Side chains at the interface of a minibinder and a Uma2 family endonuclease

The target is a Uma2 family endonuclease from Bacillales.

Target sequence: MPQEYTNGLSSYADYLQWDEDVRCEAFDGVIVNMTPSPTPGHQEIQLELSVEFGAFLRGKACKFFTAPLDVCLFATSETSNEEINNWVQPDLMIVCDPKKIDEKRIIGAPDLVIEILSPATARTDRLTKYNKYEEAGVKEYWIVDPHHETVEVFVLQDQSFERADVFTKSDAVKVSLFPDFEVQLNKIFP

Starting binder sequence: MKIELTPEDIESIRLVLDGVAFAIARRRRNGSSDESIRSAERYGEKYVAAVLAHAAAEQAREAQ

Here is the predicted structure of the unmutated complex.
Amino acid sequence: MPQEYTNGLSSYADYLQWDEDVRCEAFDGVIVNMTPSPTPGHQEIQLELSVEFGAFLRGKACKFFTAPLDVCLFATSETSNEEINNWVQPDLMIVCDPKKIDEKRIIGAPDLVIEILSPATARTDRLTKYNKYEEAGVKEYWIVDPHHETVEVFVLQDQSFERADVFTKSDAVKVSLFPDFEVQLNKIFP
Amino acid sequence: MKIELTPEDIESIRLVLDGVAFAIARRRRNGSSDESIRSAERYGEKYVAAVLAHAAAEQAREAQ
Repeated sequence: MPQEYTNGLSSYADYLQWDEDVRCEAFDGVIVNMTPSPTPGHQEIQLELSVEFGAFLRGKACKFFTAPLDVCLFATSETSNEEINNWVQPDLMIVCDPKKIDEKRIIGAPDLVIEILSPATARTDRLTKYNKYEEAGVKEYWIVDPHHETVEVFVLQDQSFERADVFTKSDAVKVSLFPDFEVQLNKIFP
Repeated sequence: MKIELTPEDIESIRLVLDGVAFAIARRRRNGSSDESIRSAERYGEKYVAAVLAHAAAEQAREAQ
């Protein structure tokens, strides 16, 4: 058990008392500092993914969201802010259960999460968030690498991300969450 | 053909393989099947193959 979790731990209640312009993520009460300013490449990929998912989801029950938006992964409507020790702001997400959509945040696991890598976030996205999203029951997790022009897709099966694949710029990715939807990767990696 | 990996390519592979090792350790602690362990290993192999393909494509463009 990491020792940092026994010292200087923060809750979502503590976070809400901070300057409203301060954004961070937390894992088991340990604050992980600021997402770096996104590069133009990161922003372009985020935009193209938003176009693809937004067009598909128009008129459907599932909602598509982009950062910044807090997600309290393990919370329910009954969880107090003092009990919330894990929150994230995924680059993009899909939430199909309207009961998880609160006035100011998402409560519980999104159905699909997409993280777009930067050098500062790669270890967190590949280790910490992977494990937390798996534990929280996120059904599908995408890691998008602007440098290698890859998309890694992890699909939850029997409470584990056992279905994993790697796609490149020339591929189309079938979105497991929606059997009739796929994303052509040459559209998002210009 | 020899494929040269940049320091960035090597670091990306290292991070993915570290993550695979972590996932395997967790799955073993949770009593996951041998197939679940092999699934993590296959993902790691596919990722390395993707980085190699990217590096080969970059070297081909630079040679023009």

All structures here are computed, and every effect on binding is a prediction that no experiment has tested.

Trial 1. In the starting binder, our first reference, Asp9 on helix 1 hydrogen bonds to the target's His148. Is D9E deleterious to binding? Prediction: Yes, strongly so. Glu9 rests against His148 without the hydrogen bond, and binder Arg27 loses its bond to the backbone of target Phe161. The extra methylene probably carries the carboxylate out of bonding position.

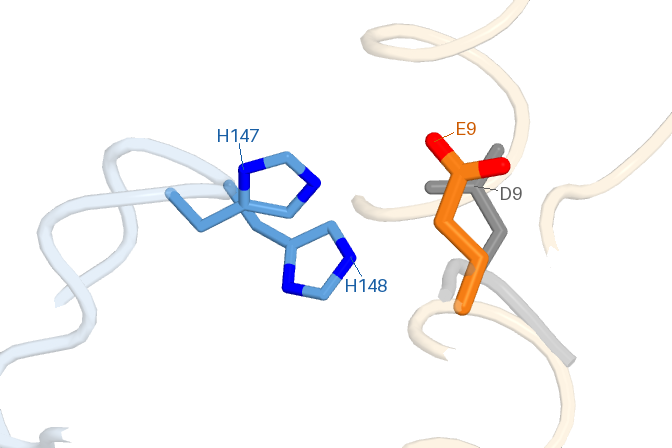
D9E beside target His147 and His148, with the old side chain gray, the new one orange and target residues blue. In every panel, a dashed line is a polar contact in that particular model; the description keeps to bonds found in a majority of the models.

Trial 2. On binder helix 2, Ser39 bonds to the backbone of target Glu162, Tyr43 bonds to target Glu152 and covers Phe154, Ala164 and Val166, and Tyr47 lies against target Arg126, Glu152 and Val166. Does the S39E, Y43M, Y47K variant hold the target more tightly? Prediction: Seemingly not; its grip loosens greatly. No reliable bound arrangement emerges. Removing both rings from the target's strands is a plausible cause, though no mutation is isolated.

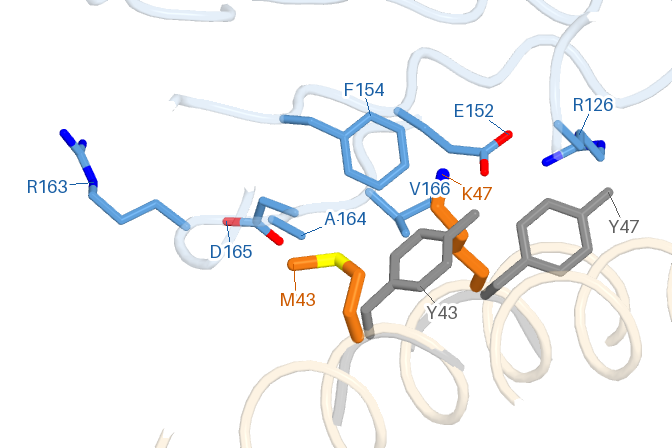
Y47K and Y43M overlaid on the reference pose, near target Arg126, Glu152, Phe154 and Val166.

Trial 3. Binder Phe22, on helix 1, touches target Leu127 and Asn131, while Asp9 and Tyr47 make the contacts just described. What consequence do D9M, F22L and Y47H have for binding? Prediction: Binding becomes much weaker. The binder's placement turns uncertain, perhaps because a hydrogen-bonding group disappears just as two aromatic residues give way to smaller ones.

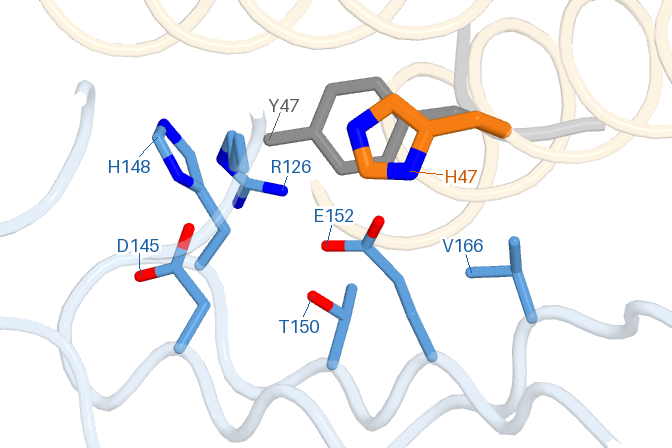
Y47H among target Arg126, Asp145, His148, Thr150, Glu152 and Val166.

Trial 4. Binder Arg27 and Ser39 bond to the target backbone at Phe161 and Glu162, and binder Ala50 grazes target Thr150, Val166 and Thr168. Are R27P, S39M and A50I together deleterious? Prediction: Yes, severely. The binder shifts: Pro27 has no lasting partner, Met39 meets target Thr168, and Ile50 brushes target Arg123 and His148. The lost backbone bonds may matter, and proline may distort helix 1.

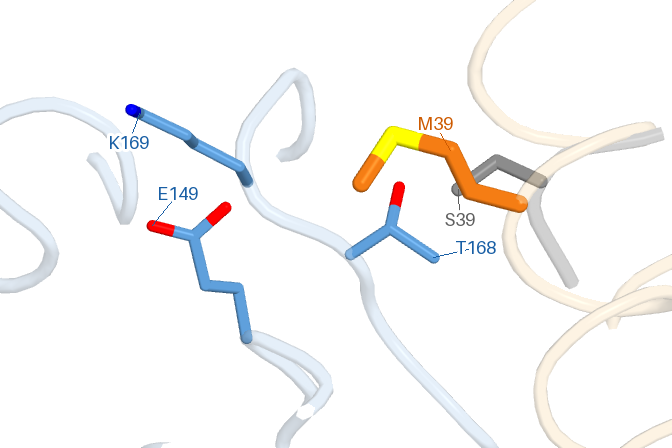
S39M near target Glu149, Thr168 and Lys169, with the reference binder overlaid on the variant's pose.

Trial 5. On binder helix 2, Ala40 has no consistent partner, while Tyr43 lies across the target's strands and bonds to Glu152. Does the A40F, Y43F variant hold on more tightly? Prediction: Seemingly yes. Phe40 settles against target Phe154, Phe161, Glu162 and Ala164, and Phe43 keeps its packing without the hydrogen bond. Binder Glu11 and Arg27 gain salt bridges to target Arg123 and Glu134, respectively. Covering a largely nonpolar patch probably helps, and this variant becomes the reference.

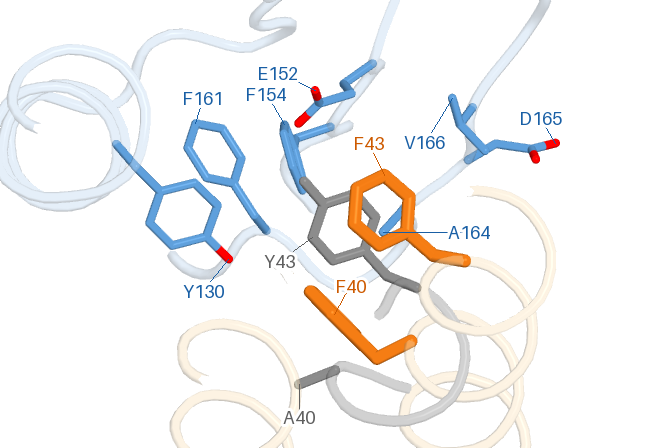
A40F and Y43F with target Glu152, Phe154, Phe161, Ala164 and Val166.

Trial 6. Binder Glu11 now pairs with target Arg123, Ala50 skims target Thr150 and Thr168, and Val51 rests on target His148. What do E11W, A50S and V51Y do to binding? Prediction: It becomes far weaker. The binder sits differently, with Trp11 on target Leu127 and Tyr130, Tyr51 on target Arg123, and Ser50 just reaching target His147 and His148. The bulky rings may not fit the previous arrangement, and tryptophan cannot keep the salt bridge.

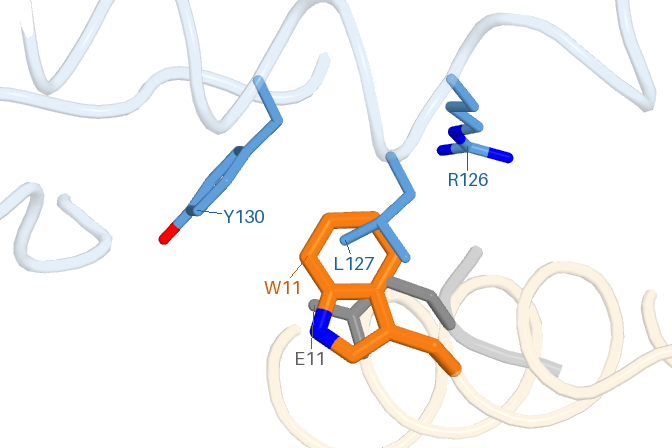
E11W near target Arg126, Leu127 and Tyr130, with the reference binder overlaid on the variant's pose.

Trial 7. Along binder helix 1, Asp9 bonds to target His148, while Glu11 and Arg26 form salt bridges with target Arg123 and Glu134. Is the combination D9P, E11H, R26P deleterious? Prediction: Yes, it is. Pro9 and His11 only graze the former partners, and Pro26 disengages. The loss of these polar links likely contributes, as may strain from prolines in a helix.

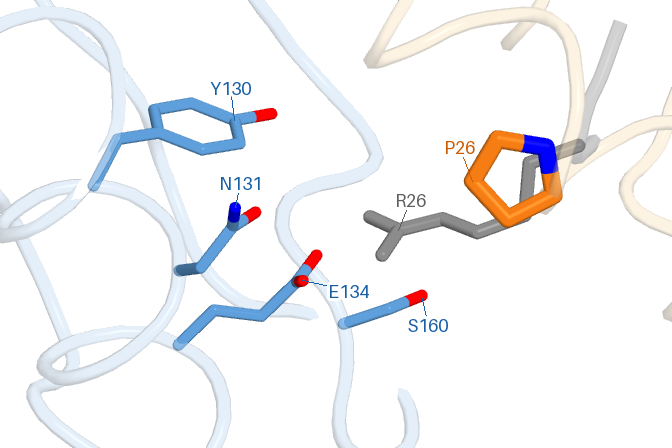
R26P with target Tyr130, Asn131, Glu134 and Ser160.

Trial 8. Binder Arg27 engages target Glu134 and the Phe161 backbone, Ser36 bonds to target Glu162, and Phe40 covers the patch around target Phe154. Does the R27F, S36P, F40W variant grip more tightly? Prediction: Seemingly not; its hold loosens sharply. There is no dependable complex to inspect. Proline removes the serine hydroxyl and may bend helix 2, while tryptophan may be too large for the patch.

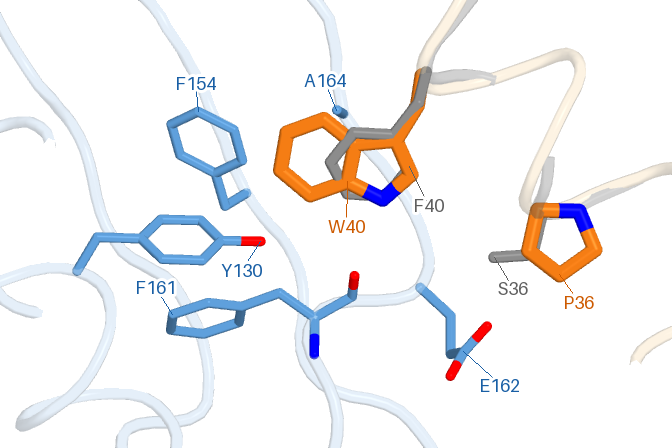
F40W and S36P overlaid on the reference pose, near target Phe154, Phe161 and Glu162.

Trial 9. Asn30, late in binder helix 1, makes no sustained contact with the target. What consequence does N30K have? Prediction: Binding becomes stronger. Lys30 hydrogen bonds to target Ser160 and forms a salt bridge with Glu162. Its length and positive charge appear to suit an acidic site that asparagine does not reach. This mutation joins the reference.

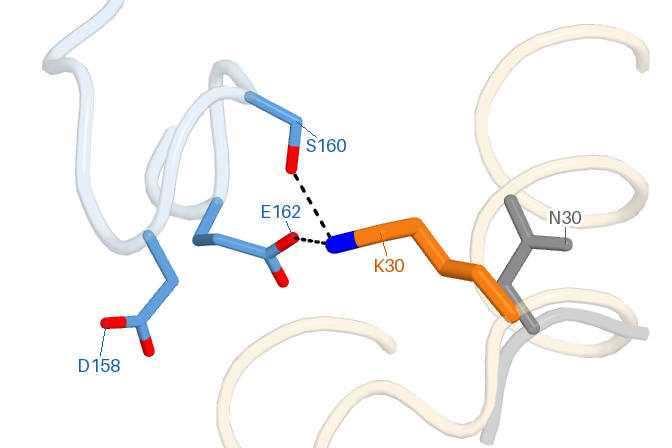
N30K with target Asp158, Ser160 and Glu162.

Trial 10. Binder Asp9 still hydrogen bonds to His148, in a target loop. Is D9Y deleterious to binding? Prediction: Yes, deleterious. Tyr9 leans on the histidine but does not bond to it. As with glutamate at this position, simple contact seems a poor substitute for a well-placed hydrogen bond.

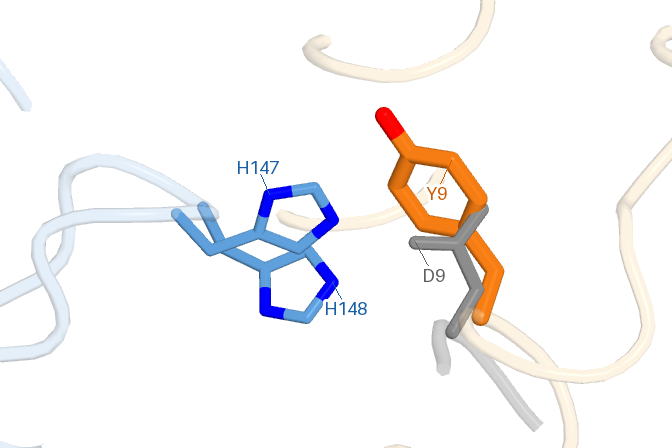
D9Y beside target His147 and His148.

Trial 11. Binder Leu15 lies against target Arg123 and Arg126, Arg27 links to target Glu134 and Phe161, and Glu35 has no regular partner. Does the L15M, R27P, E35D variant hold the target more tightly? Prediction: Seemingly not; its grip is far looser. The binder cannot be placed with confidence. Proline, which lacks the amide hydrogen a helix needs, is the suspect shared with trial 4, though neither trial tests it alone.

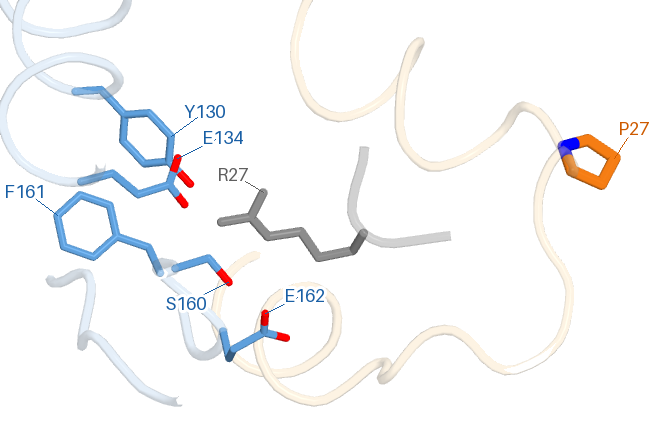
R27P overlaid on the reference pose, near target Glu134, Phe161 and Glu162.

Trial 12. Binder Lys30 engages target Ser160 and Glu162, and Ala50 lightly touches target Thr150 and Thr168. How do K30M and A50R affect binding? Prediction: It becomes much weaker. Met30 lets go of the target, Arg50 only brushes target His147 and His148, and binder Tyr47 leaves target Val166. Losing the lysine's charged tip probably undoes the gain of trial 9, and arginine's bulk may add to the cost.

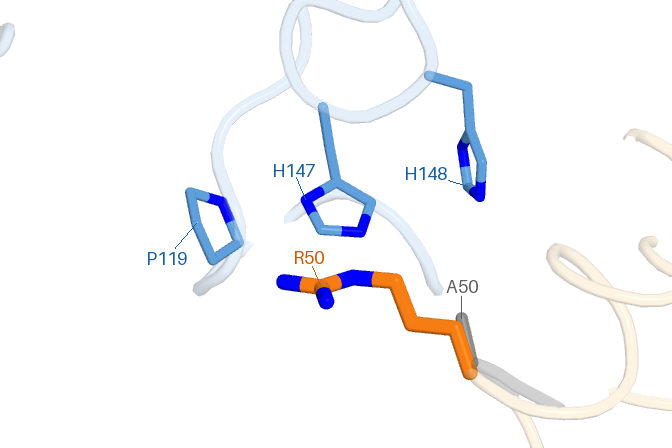
A50R near target Pro119, His147 and His148, with the reference binder overlaid on the variant's pose.

Trial 13. Binder Asp9 bonds to target His148, Leu15 touches target Arg123 and Arg126, and Arg27 holds target Glu134 and the Phe161 backbone. Are D9N, L15F and R27I deleterious? Prediction: No, together they are about neutral. Asn9, similar in size to aspartate, keeps the hydrogen bond, and Phe15 stays on Arg123. Ile27 merely skims target Ser160, Phe161 and Glu162, but a new bond from binder Arg26 to target Asn131 may partly compensate. The reference stays as it is.

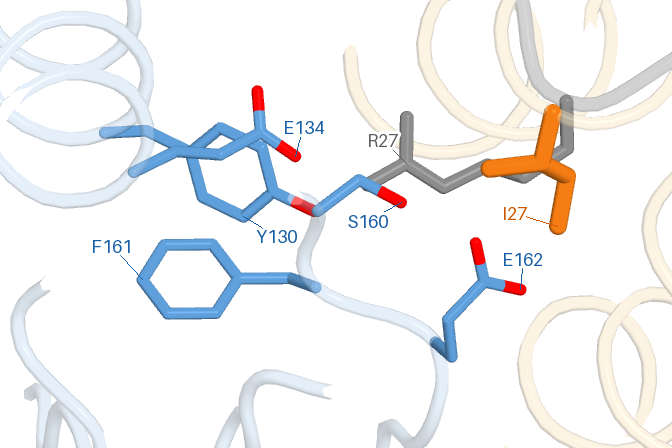
R27I with target Tyr130, Glu134, Ser160, Phe161 and Glu162.

Trial 14. Binder Arg26 and Arg27 both pair with target Glu134, Arg27 also bonds to the target's Phe161 backbone, and Phe43 covers the target's strands beside Glu152. Does the R26K, R27F, F43Y variant hold on more tightly? Prediction: Seemingly yes. Lys26 preserves its salt bridge, Phe27 lies against Phe161 and Glu162, and Tyr43 restores the hydrogen bond to Glu152. Binder Glu35 and Ser36 also pick up target Arg163. The new ring and the recovered hydroxyl may both help, and all three mutations enter the reference.

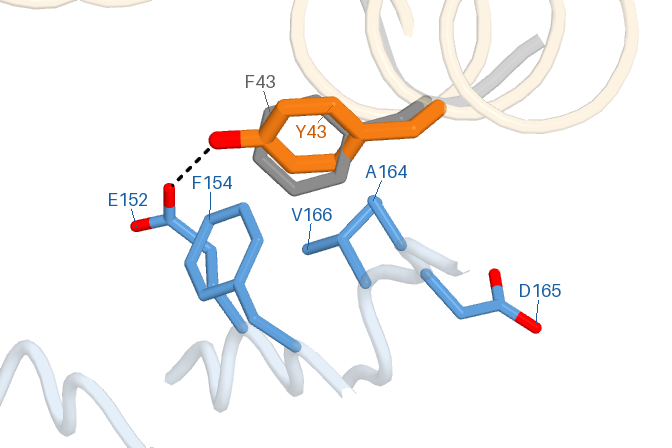
F43Y with target Glu152, Phe154, Ala164, Asp165 and Val166.

Trial 15. Binder Phe40 contacts target Phe154 and the strand from Phe161 to Ala164. What consequence does F40L have? Prediction: Binding becomes weaker. Leu40 scarcely reaches Phe161 and Ala164, and binder Glu35, Ser36 and Ser39 lose touch with target Arg163. Being nonpolar is apparently not enough here; the patch seems to need the reach and breadth of a phenyl ring.

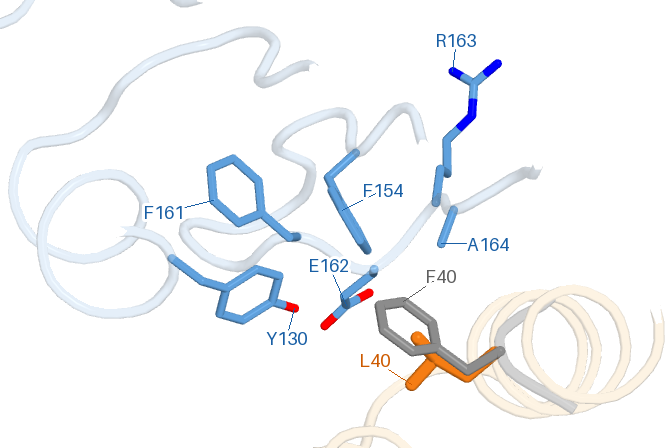
F40L with target Phe154, Phe161, Glu162, Arg163 and Ala164.

Trial 16. Binder Lys26 pairs with target Glu134, and Tyr43 bonds to target Glu152 while covering Phe154 and Ala164 to Val166. Are K26G and Y43L deleterious? Prediction: Yes, highly. No trustworthy binding position is found. Glycine gives up the charge and may loosen helix 1, while leucine lacks both ring and hydroxyl, so either could be responsible.

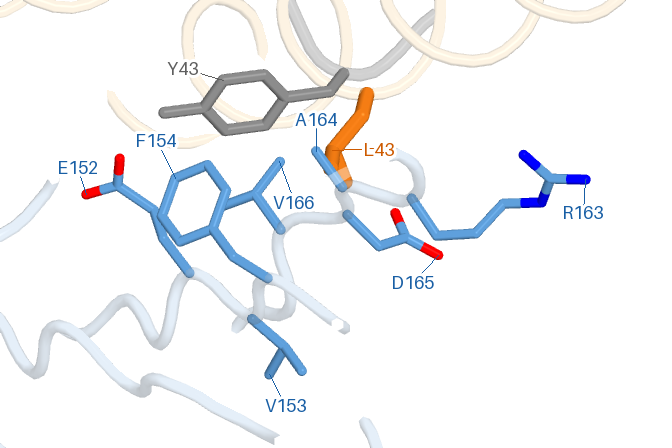
Y43L overlaid on the reference pose, near target Glu152, Phe154, Ala164 and Val166.

Trial 17. Lys46, on binder helix 2, forms a salt bridge with target Asp165, lies against Val166 and bonds to its backbone. Does the K46E variant grip more tightly? Prediction: Seemingly not; its grip stays similar. Glu46 only grazes Val166, and the binder's contacts with target Arg163 fall away. Why these losses cost so little is not evident from the contacts. The reference keeps Lys46.

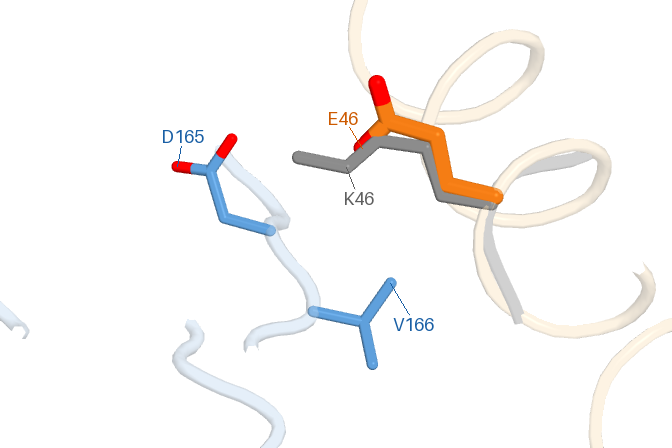
K46E beside target Asp165 and Val166.

The best design overall is the variant from trial 14, predicted to bind far better than the start. It carries R26K, R27F, N30K and A40F, with position 43 returned to tyrosine.

Final binder sequence: MKIELTPEDIESIRLVLDGVAFAIAKFRRKGSSDESIRSFERYGEKYVAAVLAHAAAEQAREAQ

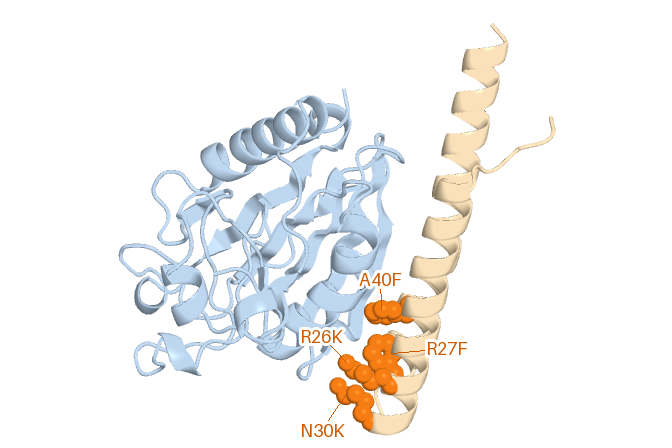
The whole final complex, with the target pale blue, the binder pale orange and side chains that differ from the start as orange spheres.

What, then, does this target want from a binder? The predictions favor aromatic cover for its strands: binder Phe40 over target Phe154 and Phe161, with binder Tyr43 and Tyr47 around target Glu152 and Val166. The case for Phe40 is the clearest, since leucine alone weakens predicted binding. Both phenylalanine and tyrosine at position 43 appear in improved variants, with tyrosine adding a hydrogen bond.

Around these rings, the predictions favor polar side chains of suitable length. Binder Lys30 reaches target Ser160 and Glu162, and lysine or arginine at position 26 pairs with target Glu134. Position 9 suits a short hydrogen-bonding partner for target His148, either aspartate or, in one combination, asparagine. There appears to be more freedom at binder position 27, which accommodates arginine, isoleucine or phenylalanine, and at 46, where reversing the charge changes little.

The predictions disfavor glutamate or tyrosine at binder position 9 and leucine at 40. On the less certain evidence of combined mutations, they also disfavor proline or glycine substitutions in the helices, giving up the six-membered rings at 43 and 47, and bulky residues at 50 and 51.